# Side-chain swaps in a minibinder against a Streptomyces NTF2 family protein

The site on this nuclear transport factor 2 (NTF2) family protein, from an unclassified Streptomyces, posed a problem of mixed chemistry. Aliphatic and aromatic side chains lay among charged groups and exposed backbone, so a binder had to cover nonpolar surface while still supplying partners for the polar atoms it buried. All structures and binding outcomes described here were computed, and none was measured.

Target sequence: MSNISTHKAMDRAFNERDWETVKKLLHPDCAFTDQPRAHTSKGIQEAVADMQNWVRGFSDARAEQIRYIDGGATTVALFQGRGINDGPLGEQQPATNKRMDVAFCEVMHYDEAGKVTGGELYYDALTQLIQLGLAQPPTMG

Starting binder, 93 residues: SRTETEEVIFIANVLHGLLQLLKEGKEDEIEKILKKLTKEEFEKLQQFTKANLPAAAAKAIIQSSDETREYIKGLAKMTQFLDKFGEKFIDKN

The two are predicted to dock like this:
């Protein structure tokens, strides 16, 4: 299976909540960085847990309108990440019940066996938090 | 004292206010705010600002609009401003 086909399978698996497929495609030593959060998930269990945390915050979370760029040993998915914030964000931020619809840039890297060794997630987190009503400029003080 | 999510929300609110000040040409007010941040908060602001830019830029390539282009310009200008401020701040602390 080509690296780009693996990236497509990963995004489909997320949309379907097919965590067994995600685990199968990941290298045991994988590392994924959520760039706006500056958070790195290390290994298969942490990587899956981070994906599940997205779904916990947005139970209808989906990557939609996905376009792929095939860079060989690196692939990129560009998509709109969409969902209603109907669950908590992290440990203590309660649901806002507002909709997220923002751009994502999802980068994945591969070993020679075609396993996903890691990736970086970039997204318009400022717009996301504004859409959720969580980011507003303070009154100038 | 803040959880990870609370910290991201705090940084996002700072960035949103700074982008408005930058649009208004109020760089002295931006510097006053940046001086109130801890080193850790400033570094997280730098990282957060940079981390939003690739997705916003990719959207502009696919689906261009004046609003998207102005937002991207704001993020790019703020990234440069924070880099310059960080060099000055680190050199003096």
């Amino acid at each position: 299976m080509s690296n780009i086909s693996t990236h497509k399978a990963m995004d489909r698996a997320f949309n379907e909540r097919d965590w067994e497929t995600v685990k199968k495609l990941l290298h045991p030593d994988c590392a994924f960085t959520d760039q706006p959060r500056a958070h790195t998930s290390k290994g298969i269990q942490e990587a899956v847990a981070d994906m599940q945390n997205w779904v916990r915050g947005f139970s209808d979370a989906r990557a939609e309108q996905i376009r792929y760029i095939d860079g060989g040993a690196t692939t990129v998915a560009l998509f709109q990440g969409r969902g209603i914030n109907d669950g908590p964000l992290g440990e203590q931020q309660p649901a806002t019940n507002k909709r997220m619809d923002v751009a994502f840039c999802e980068v994945m890297h591969y070993d020679e066996a075609g396993k996903v060794t890691g990736g970086e997630l970039y997204y318009d987190a400022l717009t996301q938090l504004i859409q959720l009503g969580l980011a507003q400029p303070p009154t100038m003080g | 004292s803040r959880t990870e999510t609370e910290e991201v929300i705090f940084i996002a609110n700072v960035l949103h206010g700074l982008l408005q000040l930058l649009k208004e040409g109020k760089e002295d007010e931006i510097e006053k705010i940046l001086k109130k941040l801890t080193k850790e908060e400033f570094e997280k602001l730098q990282q957060f600002t940079k981390a939003n830019l690739p997705a916003a830029a990719a959207k502009a390539i696919i689906q261009s609009s004046d609003e998207t282009r102005e937002y991207i310009k704001g993020l790019a200008k703020m990234t440069q401003f924070l880099d310059k401020f960080g060099e000055k701040f680190i050199d003096k602390n």

In the starting model, binder helix 1 ran from target R37 and H39 to the nonpolar surface around L126, L129 and I130. Helix 3 lay across target Q35, P36 and the strands bearing A103 and Y122, while Y71 of helix 4 met target D124. Each trial applied one or more swaps to the best design so far, the incumbent, and was compared with it.

## Trial 1: L19→F and A55→H

With L19→F in helix 1 and A55→H in helix 3, the design came out behind in the prediction. Binder L19 had only grazed target L126, whereas A55 had rested against A103, F104 and Y123. The variant could not be placed reliably on the target. Either ring may have been too bulky for its position, but their effects could not be separated.

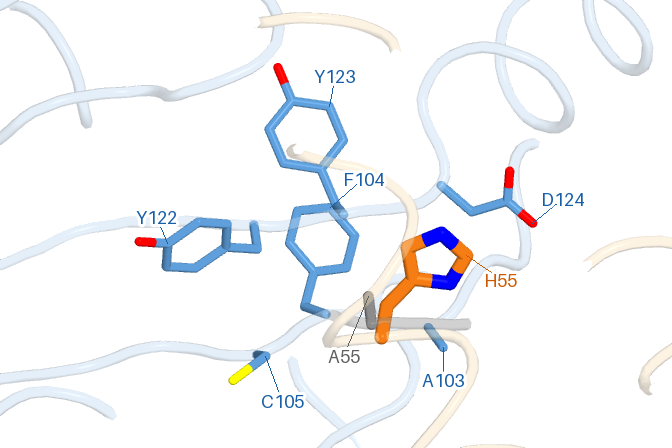
The A55→H swap near target A103, F104 and Y123, with the old side chain in gray, the new one in orange and target residues in blue. Only one of the repeated predictions is pictured each time, with dashes for its possible hydrogen bonds; the text follows the consensus of the predictions, so the two can differ.

## Trial 2: A51→L

The helix 3 swap A51→L was computed to be unfavorable. Alanine had sat against target Q35 and P36; leucine kept Q35 but exchanged P36 for Y122. Binder I61 gained contacts with target R67 and L78, yet Q47 lost its hydrogen bonds to Q35, and N52 no longer leaned on D124. The larger side chain probably shifted the helix at the expense of these polar contacts.

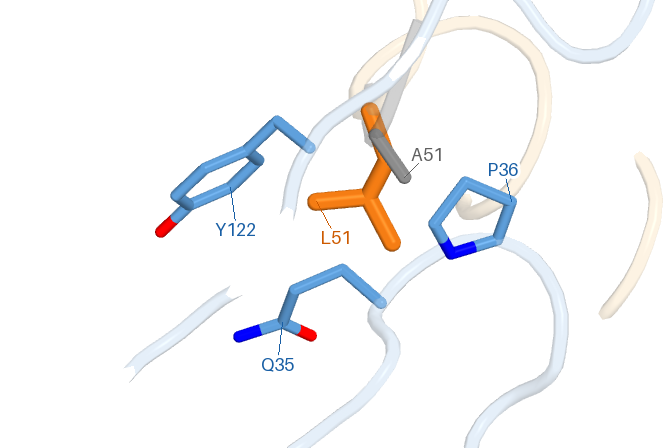
A51→L with target Q35, P36 and Y122.

## Trial 3: H16→Y

Introducing H16→Y in helix 1 gave a far better predicted binder. Histidine had contacted target L126, I130 and P137. Tyrosine retained these and also reached A135 and Q136 in the adjoining loop. Its larger ring plausibly covered this mostly nonpolar surface more completely than the polar imidazole had. The variant became the incumbent.

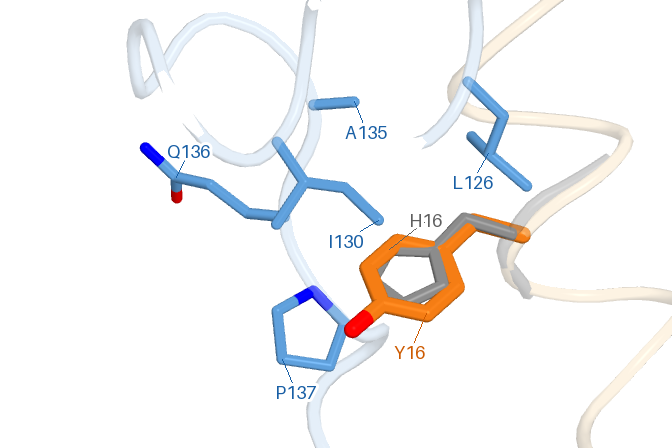
H16→Y with target L126, I130, A135, Q136 and P137.

## Trial 4: E4→D and K59→A

Together, E4→D in helix 1 and K59→A in helix 3 were predicted to impair binding. Binder E4 had formed a salt bridge with target R37 and a hydrogen bond to H39. Aspartate, equally charged but a methylene shorter, held neither. Alanine at 59 scarcely reached target A103, against which lysine had packed. Both swaps shortened a contacting side chain, and either could have outweighed the contact that binder Y71 gained with target L126.

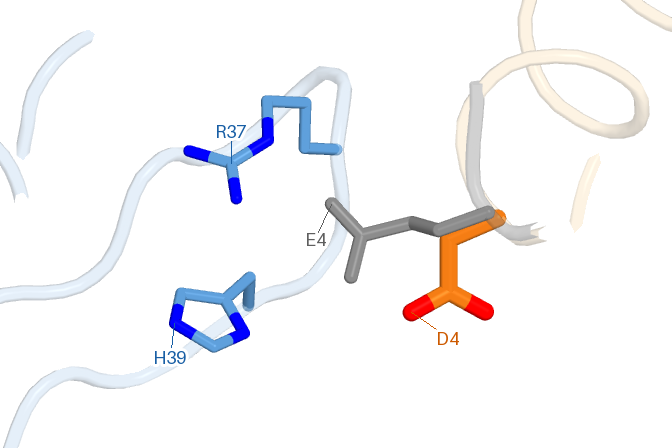
E4→D with target R37 and H39.

## Trial 5: L19→V

The modelled interface deteriorated sharply with L19→V in helix 1. Leucine's marginal contact with target L126 disappeared, while binder Q20 picked up target P138 and Y71 formed a hydrogen bond to T127. These small changes did not account for so large an effect. Valine is β-branched and less suited to helices, so the cost may have arisen within the binder itself.

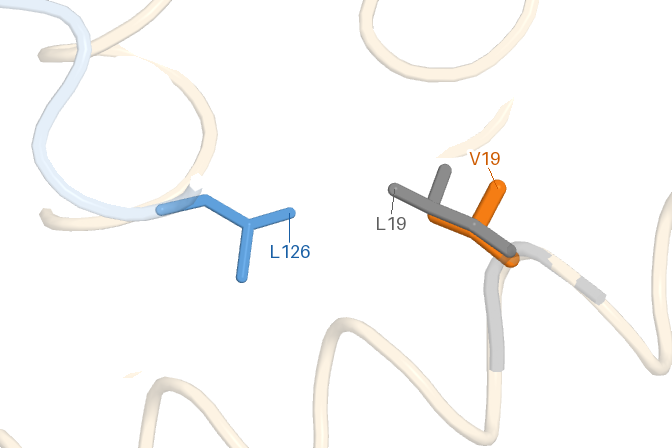
L19→V with target L126.

## Trial 6: Q47→L and A55→M

The helix 3 pair Q47→L and A55→M came out far behind in the prediction. Binder Q47 had hydrogen-bonded to target Q35, including its backbone, which leucine's side chain could not do. Methionine kept the contacts of A55 and added target C105, Y122 and D124, but neighboring binder P54 lost its hold on Y122. Lost hydrogen bonds, crowding at 55, or both could have been responsible.

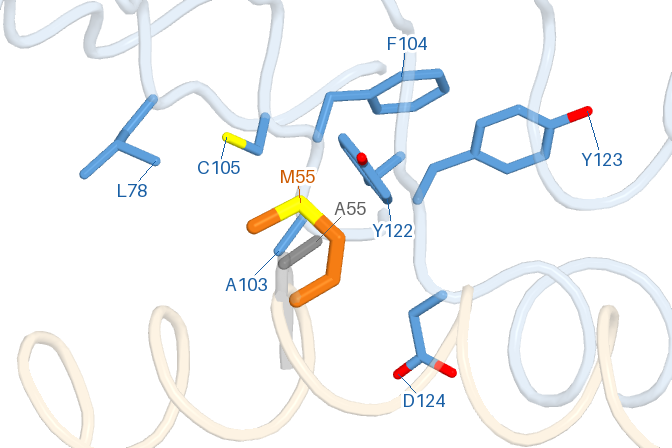
A55→M with target A103, F104, C105, Y122, Y123 and D124.

## Trial 7: Q20→Y

Q20→Y, in helix 1, was predicted to improve binding, and it was carried forward. Neither glutamine nor tyrosine made a steady contact with the target. A hydrogen bond appeared between binder Y71 and target T127, but it had also appeared in the unfavorable variant of trial 5. The contacts therefore offered no clear explanation for the gain.

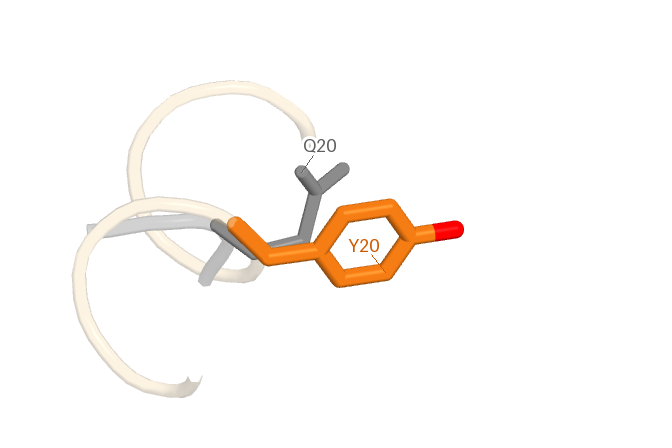
Q20→Y, with no target residue close enough to be drawn.

## Trial 8: N52→K

Making the helix 3 swap N52→K produced a much poorer predicted binder. Asparagine had packed against target D124 and A125 and hydrogen-bonded to the backbone of A125 and L126. With lysine, no dependable binding arrangement emerged. Although a positive charge might seem suited to D124, the long, flexible side chain probably could not replace a compact amide fitted to the target backbone.

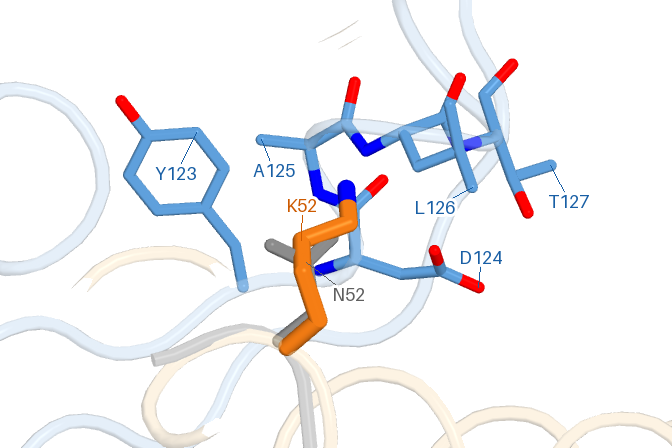
N52→K, laid onto the earlier design's pose, with target Y123, D124, A125, L126 and T127.

## Trial 9: P54→V and A55→G

The modelled interface improved when P54→V and A55→G were combined in helix 3. Valine kept proline's contact with target Y122 and added C105, whereas glycine only brushed the surface that alanine had occupied. Elsewhere, binder Q47 gained target A38, and I61 gained L78 and a backbone hydrogen bond to R67. Binder N52 stopped packing on A125, and the Y71 bond to T127 was lost.

Less bulk at 55 may have let the helix settle differently, consistent with the setbacks of the designs carrying histidine or methionine there. Neither swap was isolated, and both entered the incumbent.

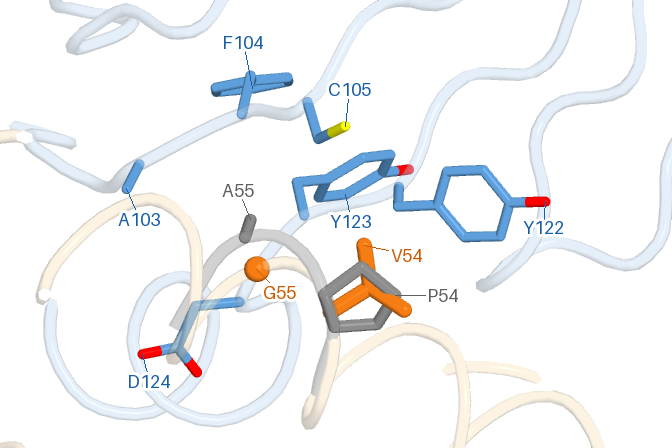
P54→V and A55→G with target A103, F104, C105, Y122, Y123 and D124.

## Trial 10: E40→K and S64→P

Predicted binding was essentially unchanged by E40→K in helix 3 and S64→P in the following loop. Neither position engaged the target steadily before or after, which probably explained the tolerance of a charge reversal and a stiffer backbone. The incumbent was retained.

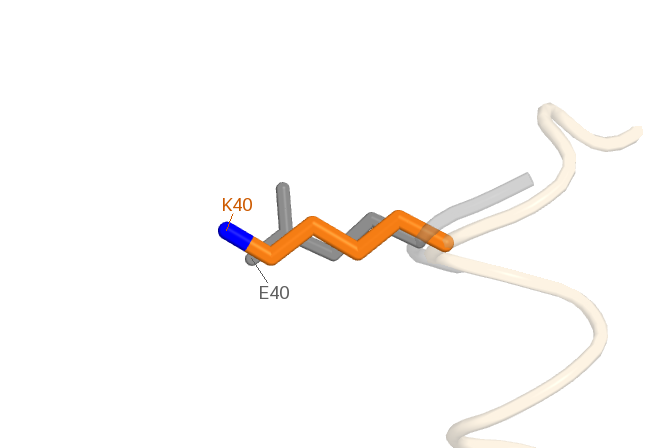
E40→K, with no target residue near enough to be shown.

## Trial 11: I62→M and K84→D

The combination of I62→M in helix 3 and K84→D in helix 4 was computed to be strongly unfavorable. Methionine lay against target L78 and F79, as isoleucine had in the incumbent, and position 84 had no steady target contact in either form. Binder N52 regained packing on target A125, while N13 lost its hydrogen bond to the L134 backbone. The contacts at the swapped positions did not explain the decline.

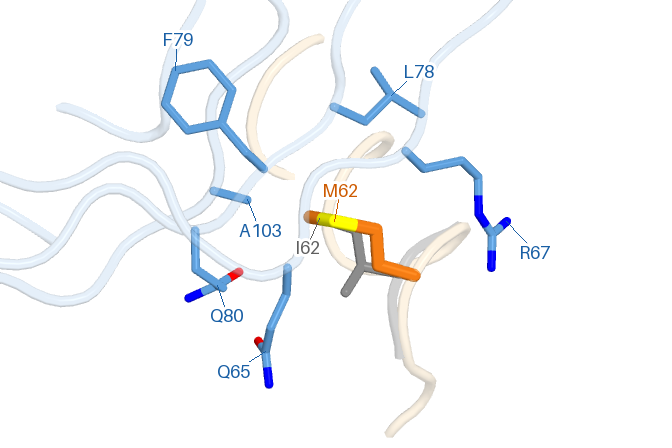
I62→M with target residues including L78, F79 and A103.

## Trial 12: I62→M

On its own, I62→M came out about level in the prediction and was not adopted. Methionine preserved the contacts with target L78 and F79 and extended to A103, suggesting that either nonpolar side chain could serve. By inference, the loss in trial 11 arose from K84→D, alone or in combination, perhaps through altered charge interactions within the binder.

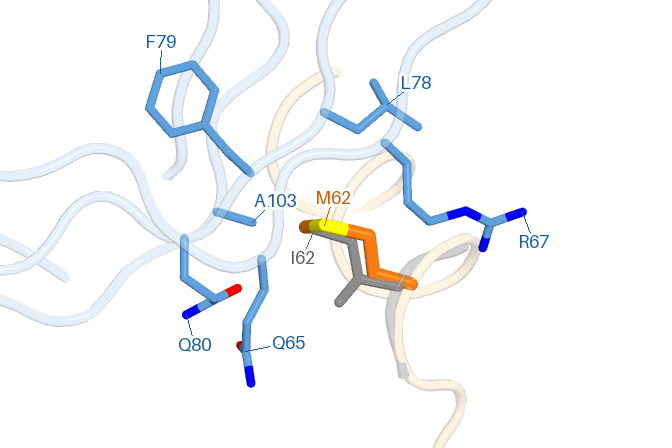
I62→M with target Q65, R67, L78, F79, Q80 and A103.

## Trial 13: E4→L and F48→I

Pairing E4→L in helix 1 with F48→I in helix 3 was predicted to impair binding severely. Leucine still touched target R37 and H39 but could form neither the salt bridge nor the hydrogen bond of glutamate. Binder F48 had spanned target P36, A125 and L126, whereas the smaller isoleucine reached only P36. Both losses were plausible causes, and their shares were unresolved.

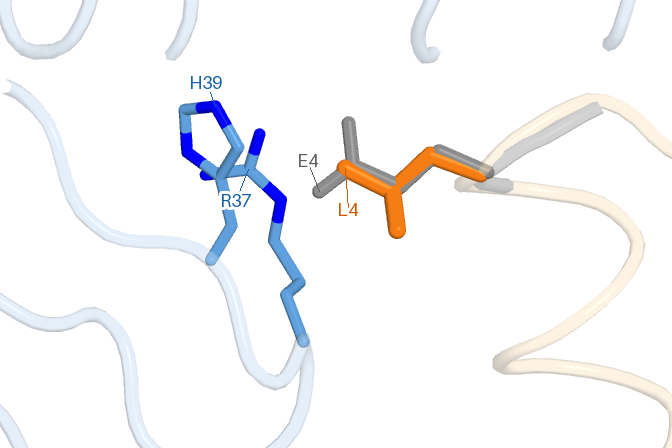
E4→L with target R37 and H39.

## Trial 14: D66→P

The helix 4 swap D66→P was computed to be roughly neutral, leaving the incumbent in place. Neither residue had a steady target contact. Proline is often tolerated near the start of a helix, which may have been why it carried no evident cost here.

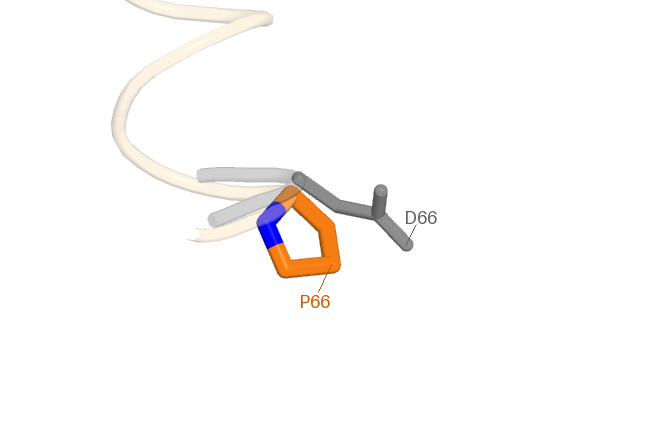
D66→P, with no target residue within drawing range.

## Trial 15: Y20→F

With Y20→F in helix 1, the modelled interface neither improved nor deteriorated appreciably, and tyrosine was kept. Binder Y20 had lightly touched target T139 in the incumbent, whereas phenylalanine packed against P138 and M140. The hydroxyl thus appeared dispensable, and the benefit over glutamine may have come from the aromatic ring common to both.

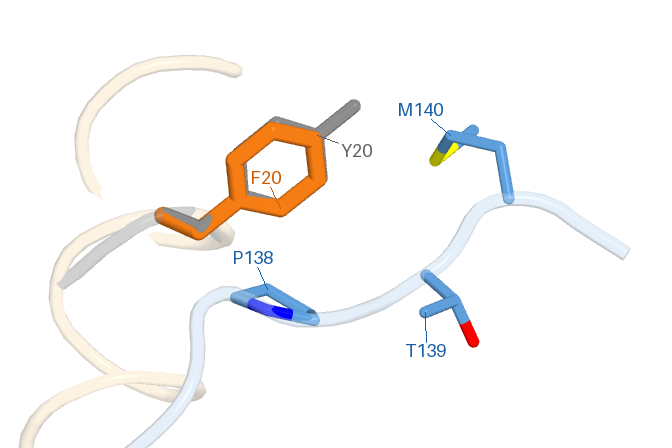
Y20→F with target P138, T139 and M140.

## Trial 16: E4→L and I9→E

The helix 1 swaps E4→L and I9→E yielded a poorer predicted binder. Leucine at 4 touched only target R37, again without glutamate's polar bonds. Binder I9 had packed against target Q93, L129 and L134, but glutamate kept only L134, as might be expected of a charge beside leucines. Binder T5 also lost its packing on L89, and N13 its bond to the L134 backbone. Either swap could have contributed.

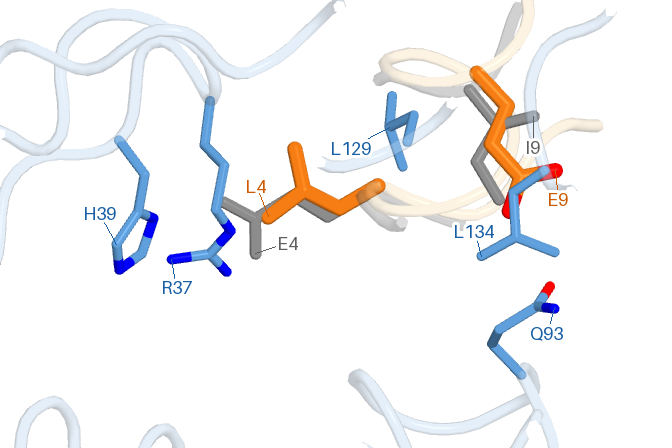
I9→E and E4→L with target R37, H39, Q93, L129 and L134.

## The overall best design

The design from trial 9 remained the incumbent. It carried H16→Y, Q20→Y, P54→V and A55→G, had a confidently modelled interface, and came out far ahead of the starting binder in the prediction.

Final sequence: SRTETEEVIFIANVLYGLLYLLKEGKEDEIEKILKKLTKEEFEKLQQFTKANLVGAAAKAIIQSSDETREYIKGLAKMTQFLDKFGEKFIDKN

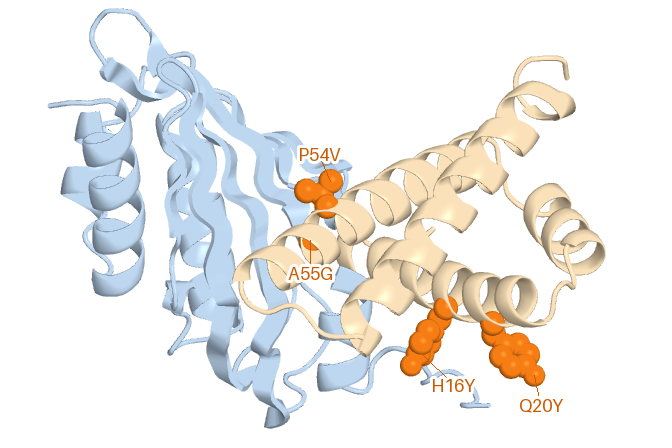
The final complex, with the target in pale blue, the binder in pale orange and side chains differing from the start as orange spheres.

## What the predictions favored

On helix 1, the predictions favored tyrosine at binder position 16, covering target L126, I130 and A135 to P137, along with an aromatic ring at 20 and leucine at 19. On helix 3, they favored asparagine at 52 for the backbone of target A125 and L126, and alanine over leucine at 51.

Paired swaps gave less direct support for glutamate at 4 against target R37 and H39, a nonpolar residue at 9 beside L129 and L134, glutamine at 47 for Q35, and phenylalanine at 48 across P36, A125 and L126. The same caution applied to valine at 54 with glycine at 55. Binder N13 and Y71 supplied further hydrogen bonds but were never varied, and position 62 accepted isoleucine or methionine.

The computed outcomes argued against bulk at 51 or 55, lysine at 52, valine at 19, a charge at 9, and shortening or removing the polar groups at 4 and 47. They also cautioned against aspartate at 84, despite its lack of steady contact with the target.